# Nanobody design review: a PepSY domain-containing protein from Thalassospira

Target, the PepSY domain-containing protein: MLKILAAVVALSTYGFLPTLASAEEVSCNAPKDQWQKPEALQTMLEAKGWKVKRIKTEDGCYEVYALDDKGERVETFFDPASLEAVNKKDGD

Starting nanobody, numbered sequentially rather than by an antibody scheme: QVQLVETGGGLVQPGGSLRLSCTASGFTFSSKFMTWYRQAPGKQRELVAVINPDGGTANYTDSVRGRFTISRDNTKNMVYLQMNSLKPEDTAVYYCNVLGGRSWGQGTQVTVSS

Folding the sequences together gives this model.
Amino acid sequence: MLKILAAVVALSTYGFLPTLASAEEVSCNAPKDQWQKPEALQTMLEAKGWKVKRIKTEDGCYEVYALDDKGERVETFFDPASLEAVNKKDGD
Amino acid sequence: QVQLVETGGGLVQPGGSLRLSCTASGFTFSSKFMTWYRQAPGKQRELVAVINPDGGTANYTDSVRGRFTISRDNTKNMVYLQMNSLKPEDTAVYYCNVLGGRSWGQGTQVTVSS
């Protein structure tokens, strides 16, 4: 019989997958020749009171790991040409 | 529509000073970060300075820190760049913009040469 198949499989493997909770939908499409250097983004964010830990390129954007002006950890994407935060809709 | 008009450029000797001005319109000036950029011939336009909306916080790239000062006057929709201790490598066209702006003015030429 088939009892084996169902019960055991799924549930005990109530597997802890890291939350692959939807990666934020990010859209950066600025041409590379319009990109500013990452140092410019850091300069701007520090003027906003951020403490920048790392900037990397991801999906045509700069992804910033930082502490914000309230000291809270943030991971935020920025358009590499405009240096504006890339929010999934209107930004805010 | 966004309009930006830069003035105050000119020819100056090394060690000299210039004050650039920018008049901005077409957006809510007092709520925006404002920037100065520069572009030397054959190079990418690069950020020079940034100032927050109320003018209380500014930052600079390392190449100009201590020599340049950005400021703003929200009653006149103007942003300024005081440039002191000018060096030949500061020679460029200087542009102001709203942070994230995609419209650019004509810029103002700064030439530092003996």
């Amino acid at each position: 019989m088939l009892k084996i198949l169902a019960a055991v499989v799924a549930l005990s493997t109530y597997g802890f997958l890291p939350t692959l909770a939807s990666a934020e939908e990010v859209s950066c499409n600025a041409p590379k020749d319009q990109w500013q250097k990452p140092e410019a983004l850091q300069t701007m964010l520090e003027a906003k009171g951020w403490k920048v830990k790392r900037i990397k390129t991801e999906d045509g954007c700069y992804e910033v790991y930082a502490l914000d002006d309230k000291g809270e950890r943030v991971e935020t994407f920025f358009d590499p040409a405009s240096l504006e935060a890339v929010n999934k809709k209107d930004g805010d | 529509q966004v309009q930006l008009v830069e003035t105050g450029g000119g020819l100056v000797q090394p060690g000299g000073s210039l004050r650039l001005s920018c008049t901005a319109s077409g957006f809510t000036f007092s709520s925006k970060f404002m920037t100065w950029y520069r572009q030397a011939p054959g190079k990418q336009r690069e950020l020079v300075a940034v100032i927050n909306p109320d003018g209380g916080t500014a930052n600079y790239t390392d190449s100009v820190r201590g020599r340049f000062t950005i400021s703003r006057d929200n009653t006149k929709n103007m942003v300024y760049l005081q440039m002191n201790s000018l060096k030949p490598e500061d020679t460029a066209v200087y542009y102001c913009n709203v942070l994230g702006g995609r419209s650019w003015g004509q810029g103002t030429q700064v030439t530092v040469s003996s």

All structures and binding outcomes here were predicted by computation, and none was measured in an experiment.

## The CDR1 and CDR3 loops

Trial 1 made F33R and R102F in the starting design, which was the first reference. Binder F33 in CDR1 lay against target K48, and binder R102 in CDR3 grazed target D79. Given these edits, the binder was predicted to bind worse. It could not be placed reliably on the target, so its contacts were unknown. An arginine beside target K48 may have been repelled, though neither edit was tested alone.

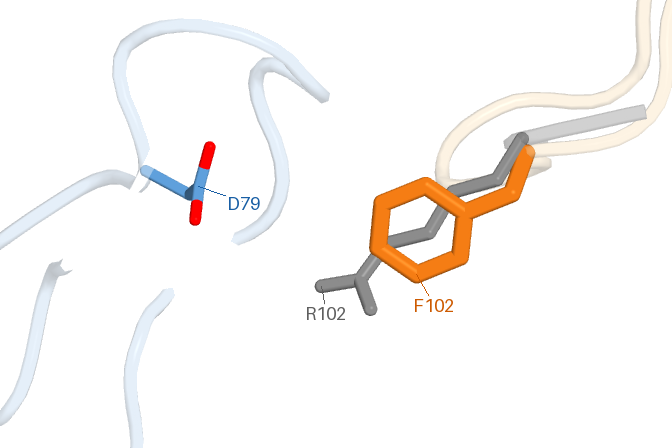
Binder R102F near target D79, overlaid on the reference pose, with the old side chain gray, the new one orange and the target blue. Only one of the repeated predictions is pictured each time, with dashes for its possible hydrogen bonds; a bond that most other predictions lack is treated as absent in the text.

Trial 2 combined S31E and F33I. Binder S31 had no lasting contact with the target, while F33 rested on target K48. The predicted effect on affinity was detrimental, and no trustworthy pose emerged. Branched isoleucine may have covered the lysine's hydrocarbon stem less well than a flat ring, although the added charge could also have mattered.

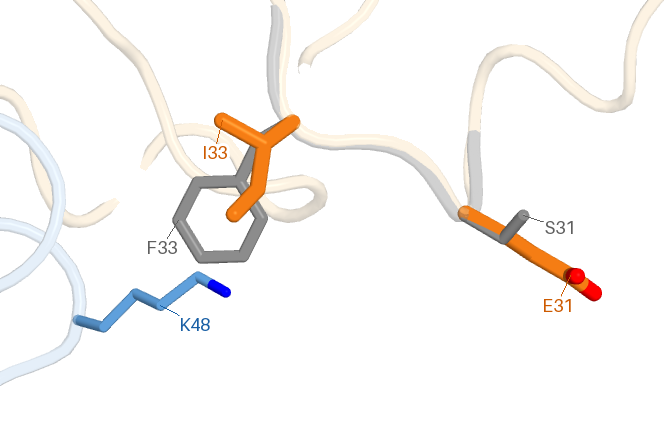
Binder F33I and S31E, overlaid on the reference pose, with target K48.

Trial 3 paired A58G, at a CDR2 position with no steady contact, with G100L, where the binder's glycine brushed target S82 and E84. This variant's modelled binding was weaker than the reference's, and its placement was uncertain. Leucine may have crowded the CDR3 edge, or the new glycine may have loosened CDR2.

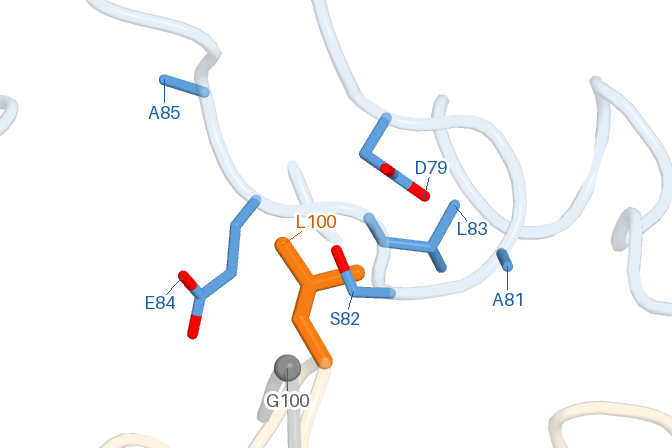
Binder G100L, overlaid on the reference pose, near target D79 and A81 to A85.

Trial 4 introduced F33N and G100N, replacing the ring on target K48 and the glycine beside target S82 and E84. The pair was predicted to impair binding. With no dependable pose, the likely costs could only be inferred: less nonpolar surface at binder position 33, and less backbone freedom at 100.

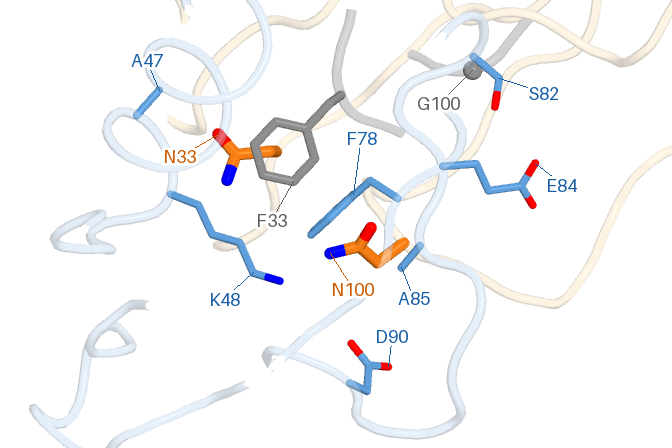
Binder F33N and G100N, with target residues including A47, K48, S82 and E84.

## The face over target T43, M44 and A47

Trial 5 made V50T and L99Q. Binder V50 sat against target T43, and binder L99 against target M44. With these edits, the nanobody was expected to bind worse, and the starting design remained the reference. The variant had no well-defined pose. Both edits put polar groups into side chains of similar size, which may have weakened hydrophobic packing on the target helix.

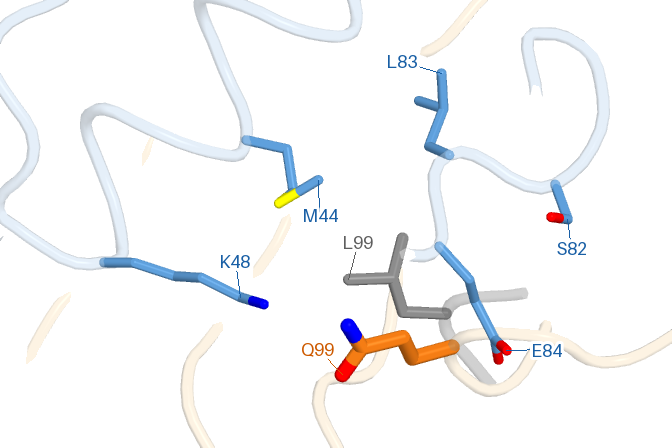
Binder L99Q, overlaid on the reference pose, with target M44, K48 and S82 to E84.

Trial 6 combined F33Y and T57R, where binder F33 touched target K48 and binder T57 touched target A47. The computed effect on affinity was strongly beneficial, and both edits were carried into a new reference. Y33 and R57 kept the same partners, while binder framework residue E46 gained a salt bridge to target K37. Tyrosine preserved the ring and arginine offered a long stem for packing, so the pair may have seated the binder better. The local contacts did not explain the size of the gain, and neither edit could be credited alone.

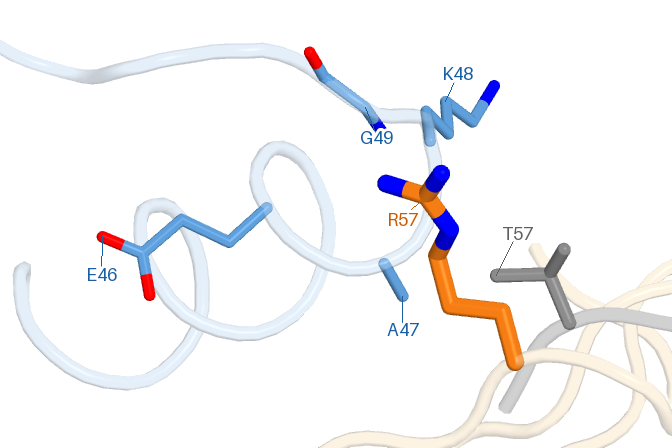
Binder T57R beside target E46, A47, K48 and G49.

Trial 7 made T35A and G100R. Binder T35 had only marginal contact with target M44, as did binder G100 with target E84. Binding of this variant was predicted to be far weaker than that of the reference. No reliable pose supported a pairing of the arginine with target E84. Its bulk may have disturbed CDR3, or alanine may have left a gap near target M44.

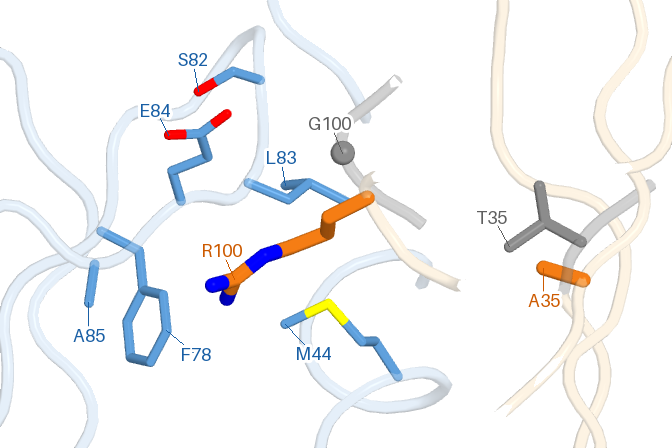
Binder G100R and T35A, with target M44, F78 and S82 to A85.

Trial 8 introduced R57S and L99G at the binder residues lying on target A47 and M44, respectively. The edits were predicted to impair binding severely, and the complex could not be modelled with confidence. Both side chains became much shorter, which probably removed surface that had covered the helix.

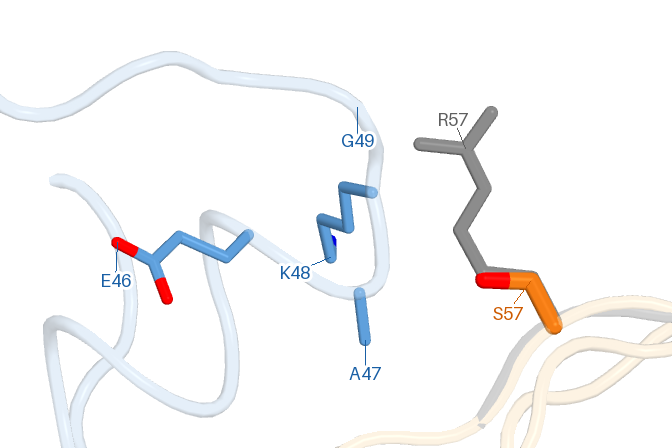
Binder R57S, overlaid on the reference pose, beside target E46 to G49.

Trial 9 paired Y33L with R102K. Binder Y33 leaned on target K48, and binder R102 just reached target E84. Given this pair, the binder was expected to bind about the same, so neither edit was kept. L33 still touched target K48, while K102 had no steady partner. Binder R57 added contact with target G49, but the salt bridge from binder E46 to target K37 disappeared. Leucine apparently supplied enough nonpolar surface here, suggesting that a ring was not essential.

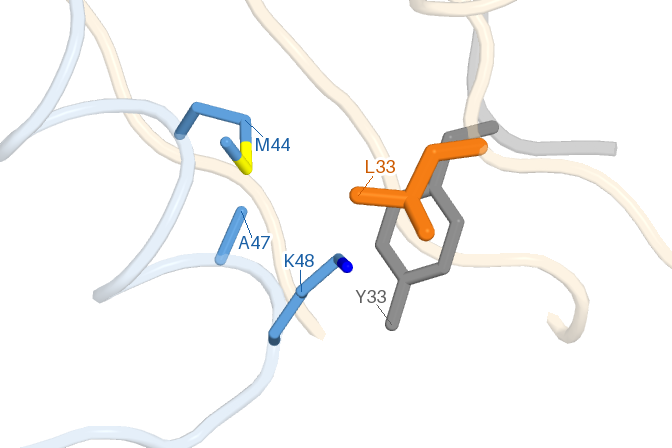
Binder Y33L with target M44, A47 and K48.

Trial 10 made V50Y and N59K in CDR2. Both original residues lay against target T43 and A47, and N59 also hydrogen-bonded to target E46 and the backbone of target T43. The predicted effect on affinity was strongly detrimental, with no credible placement of the binder. Tyrosine may have been too large for the valine's space, and lysine may have been unable to reproduce asparagine's short-range hydrogen bonds.

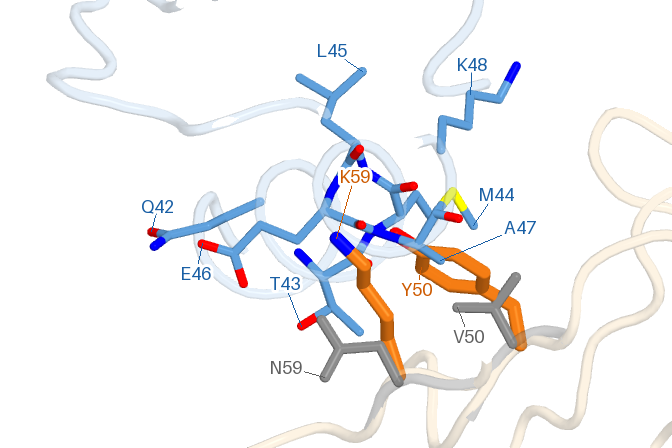
Binder N59K and V50Y, overlaid on the reference pose, along target Q42 to K48.

## Around target M44 and K48

Trial 11 combined S31T and L99E. Binder S31 had no stable partner, and binder L99 rested on target M44. This variant's computed binding was far stronger than the reference's, and it became the reference, carrying both edits forward. E99 kept the contact with target M44 and formed a salt bridge to target K48. Binder T35 and V50 also settled against M44, while binder N59 lost its hydrogen bond to target E46. Glutamate probably suited the site because its stem could lie on the methionine while its carboxylate reached the lysine. T31 still made no steady contact, so L99E was the likelier cause, though it was not isolated.

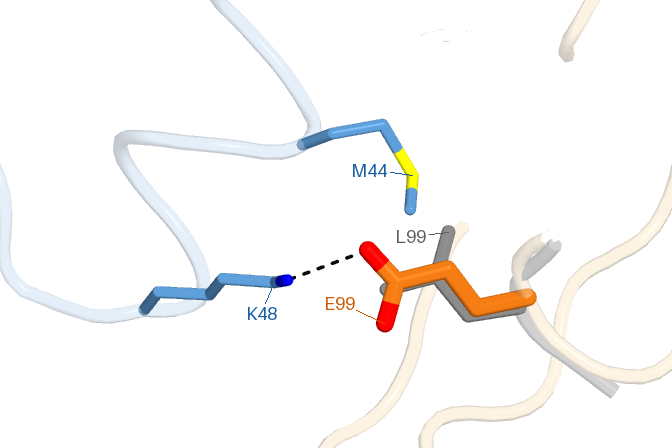
Binder L99E with target M44 and K48.

Trial 12 introduced Y33L and G100P. Binder Y33 now covered both target A47 and K48, and binder G100 skimmed target E84. The pair was predicted to impair binding greatly. L33 retained only K48, and P100 pressed against E84. Binder R57 reached target G49, while binder N59 regained its bond to target E46 but left target A47. Because Y33L had seemed tolerated in trial 9, proline's constraint on CDR3 was a plausible cause, although reduced coverage of A47 could also have hurt.

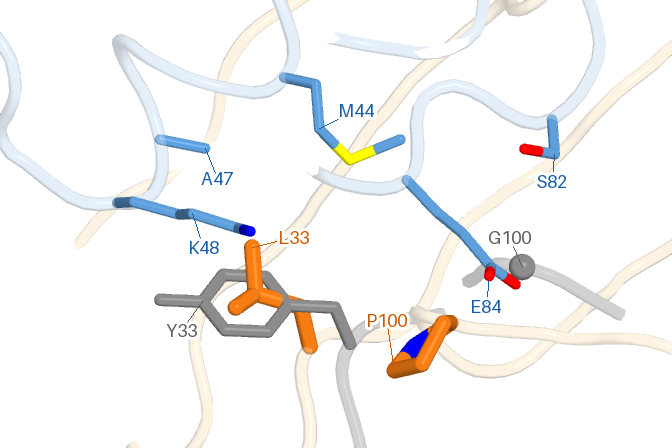
Binder Y33L and G100P, with target M44, A47, K48, S82 and E84.

Trial 13 made Y33D and E99M, replacing the ring over target A47 and K48 and the glutamate that engaged target M44 and K48. With these changes, the binder was expected to bind far worse. No dependable pose was found. Methionine could not form the salt bridge, and a short acid at binder position 33 apparently did not make up for losing both that bridge and the ring.

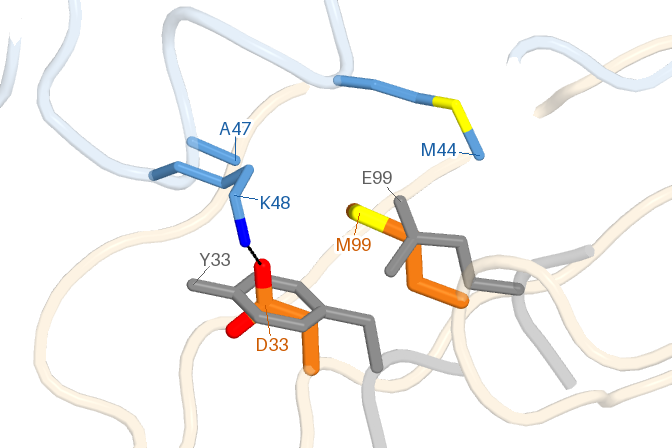
Binder E99M and Y33D, with target M44, A47 and K48.

## CDR2 along the target helix

Trial 14 paired N59G with E99L. Binder N59 touched target T43 and A47 and hydrogen-bonded to the T43 backbone, while binder E99 lay on target M44 and paired with K48. The modelled effect on affinity was strongly detrimental. G59 only grazed the helix, L99 kept M44 without the salt bridge, and binder T35 and L47 came away from M44. New contacts joined binder R57 to target G49, the binder Y60 backbone to target T43, and binder R65 to target E46 through a salt bridge. These seemed a poor exchange for the central contacts.

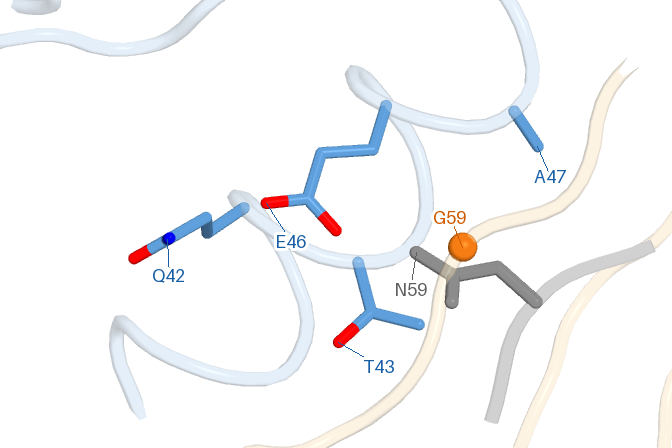
Binder N59G with target Q42, T43, E46 and A47.

Trial 15 made R57L and N59M. Both original binder residues touched target A47, and N59 also met target T43 and bonded to its backbone. Predicted binding of this variant was far weaker than that of the reference, and its pose was unresolved. Methionine could not replace the amide's hydrogen bond, so added hydrophobicity probably did not compensate for the lost polar groups.

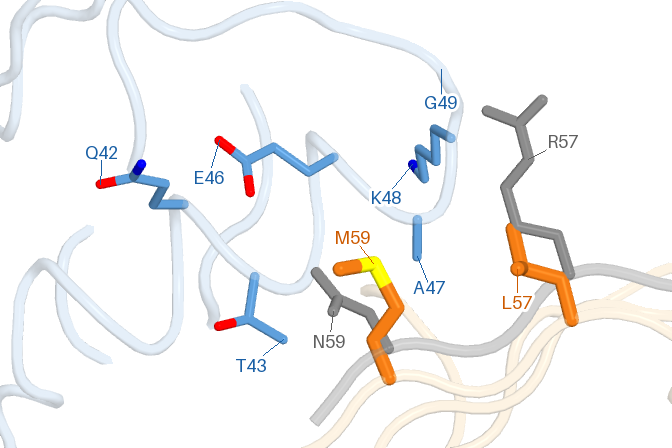
Binder N59M and R57L, with target Q42, T43 and E46 to G49.

## Binder positions 33 and 99

Trial 16 restored two starting residues with Y33F and E99L. Y33 had covered target A47 and K48, and E99 had engaged target M44 and K48. The reversions were predicted to impair binding sharply. F33 kept both of tyrosine's partners, whereas L99 kept only M44. Binder T35, L47 and V50 all lost their packing on M44, although binder N59 regained its bond to target E46. This pointed to the glutamate as support for the surrounding packing, without excluding a role for the tyrosine hydroxyl.

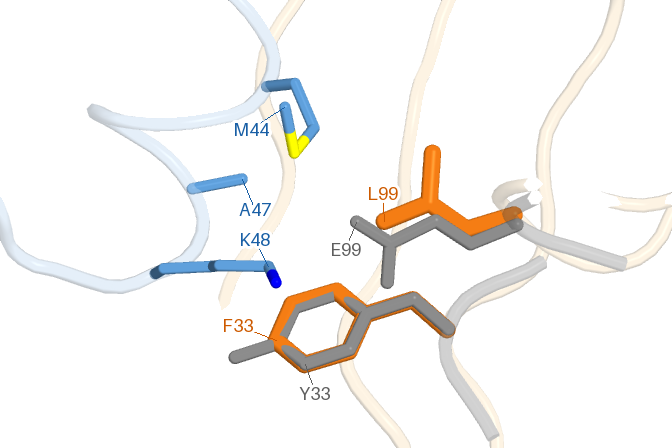
Binder Y33F and E99L, with target M44, A47 and K48.

Trial 17 introduced Y33H and E99Y at the same binder positions over target M44, A47 and K48. Given these edits, the nanobody was predicted to bind far worse. H33 held target K48 but lost A47. Y99 spread across target M44, K48, L83 and E84 and hydrogen-bonded to the L83 backbone. Binder R57 reached target G49 and binder N59 bonded to target E46, but binder T61 and D62 left target E39. The larger side chain may have shifted the binder, and its broader contact apparently did not replace the charge pairing.

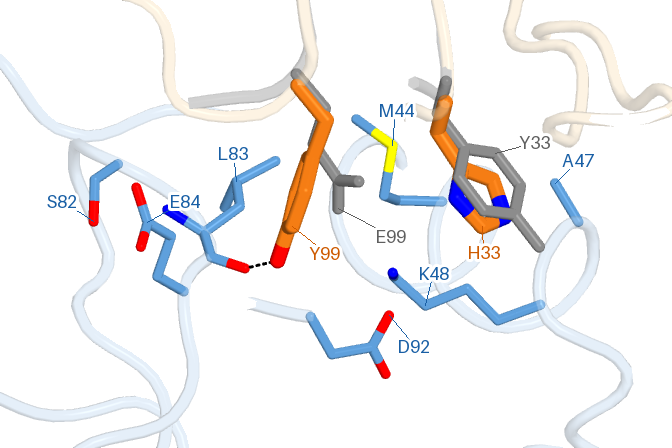
Binder E99Y and Y33H, with target residues including M44, A47, K48, L83 and E84.

## The whole interface

The best design was the reference from trial 11, which carried S31T, F33Y, T57R and L99E and was predicted to bind far better than the start.

Final sequence: QVQLVETGGGLVQPGGSLRLSCTASGFTFSTKYMTWYRQAPGKQRELVAVINPDGGRANYTDSVRGRFTISRDNTKNMVYLQMNSLKPEDTAVYYCNVEGGRSWGQGTQVTVSS

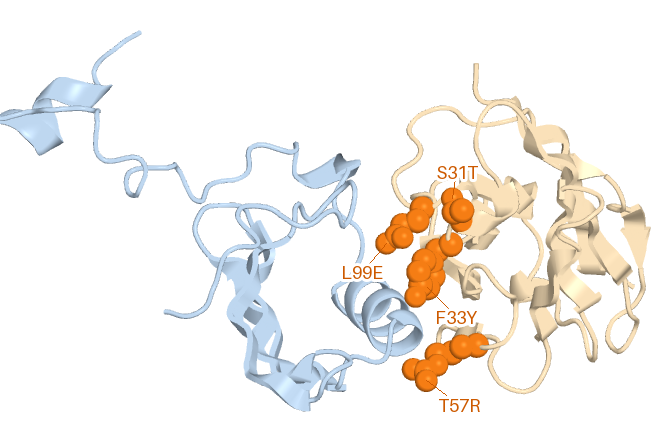
The final complex, with the target pale blue, the binder pale orange and the side chains changed from the start as orange spheres.

The predictions favored a binder that covered target T43, M44 and A47 closely and offered an acid to target K48. Glutamate at binder position 99 supplied both packing and charge, and every variant that replaced it fared far worse. Position 33 favored tyrosine over target A47 and K48, with leucine tolerated in one setting. In CDR2, the preferred set was a compact valine at 50, arginine at 57 and asparagine at 59 for its bond to the target backbone.

Binder T35 and L47 completed the packing around target M44. In the framework, binder Y37 hydrogen-bonded to target Q36, and T61 and the D62 backbone met target E39, although D62 also brought a like charge close to it. No framework position was edited, so their preferences remained untested.

The predictions disfavored charged or small polar residues at binder position 33, a bulky ring at 50, shortened side chains at 57, 59 or 99, and every tested replacement of G100. Because edits always came in pairs, these preferences were inferences. Extra contacts toward target G49, L83 or E84 never brought a predicted improvement, so the results favored protecting the packing on M44 and the salt bridge to K48 before extending the interface.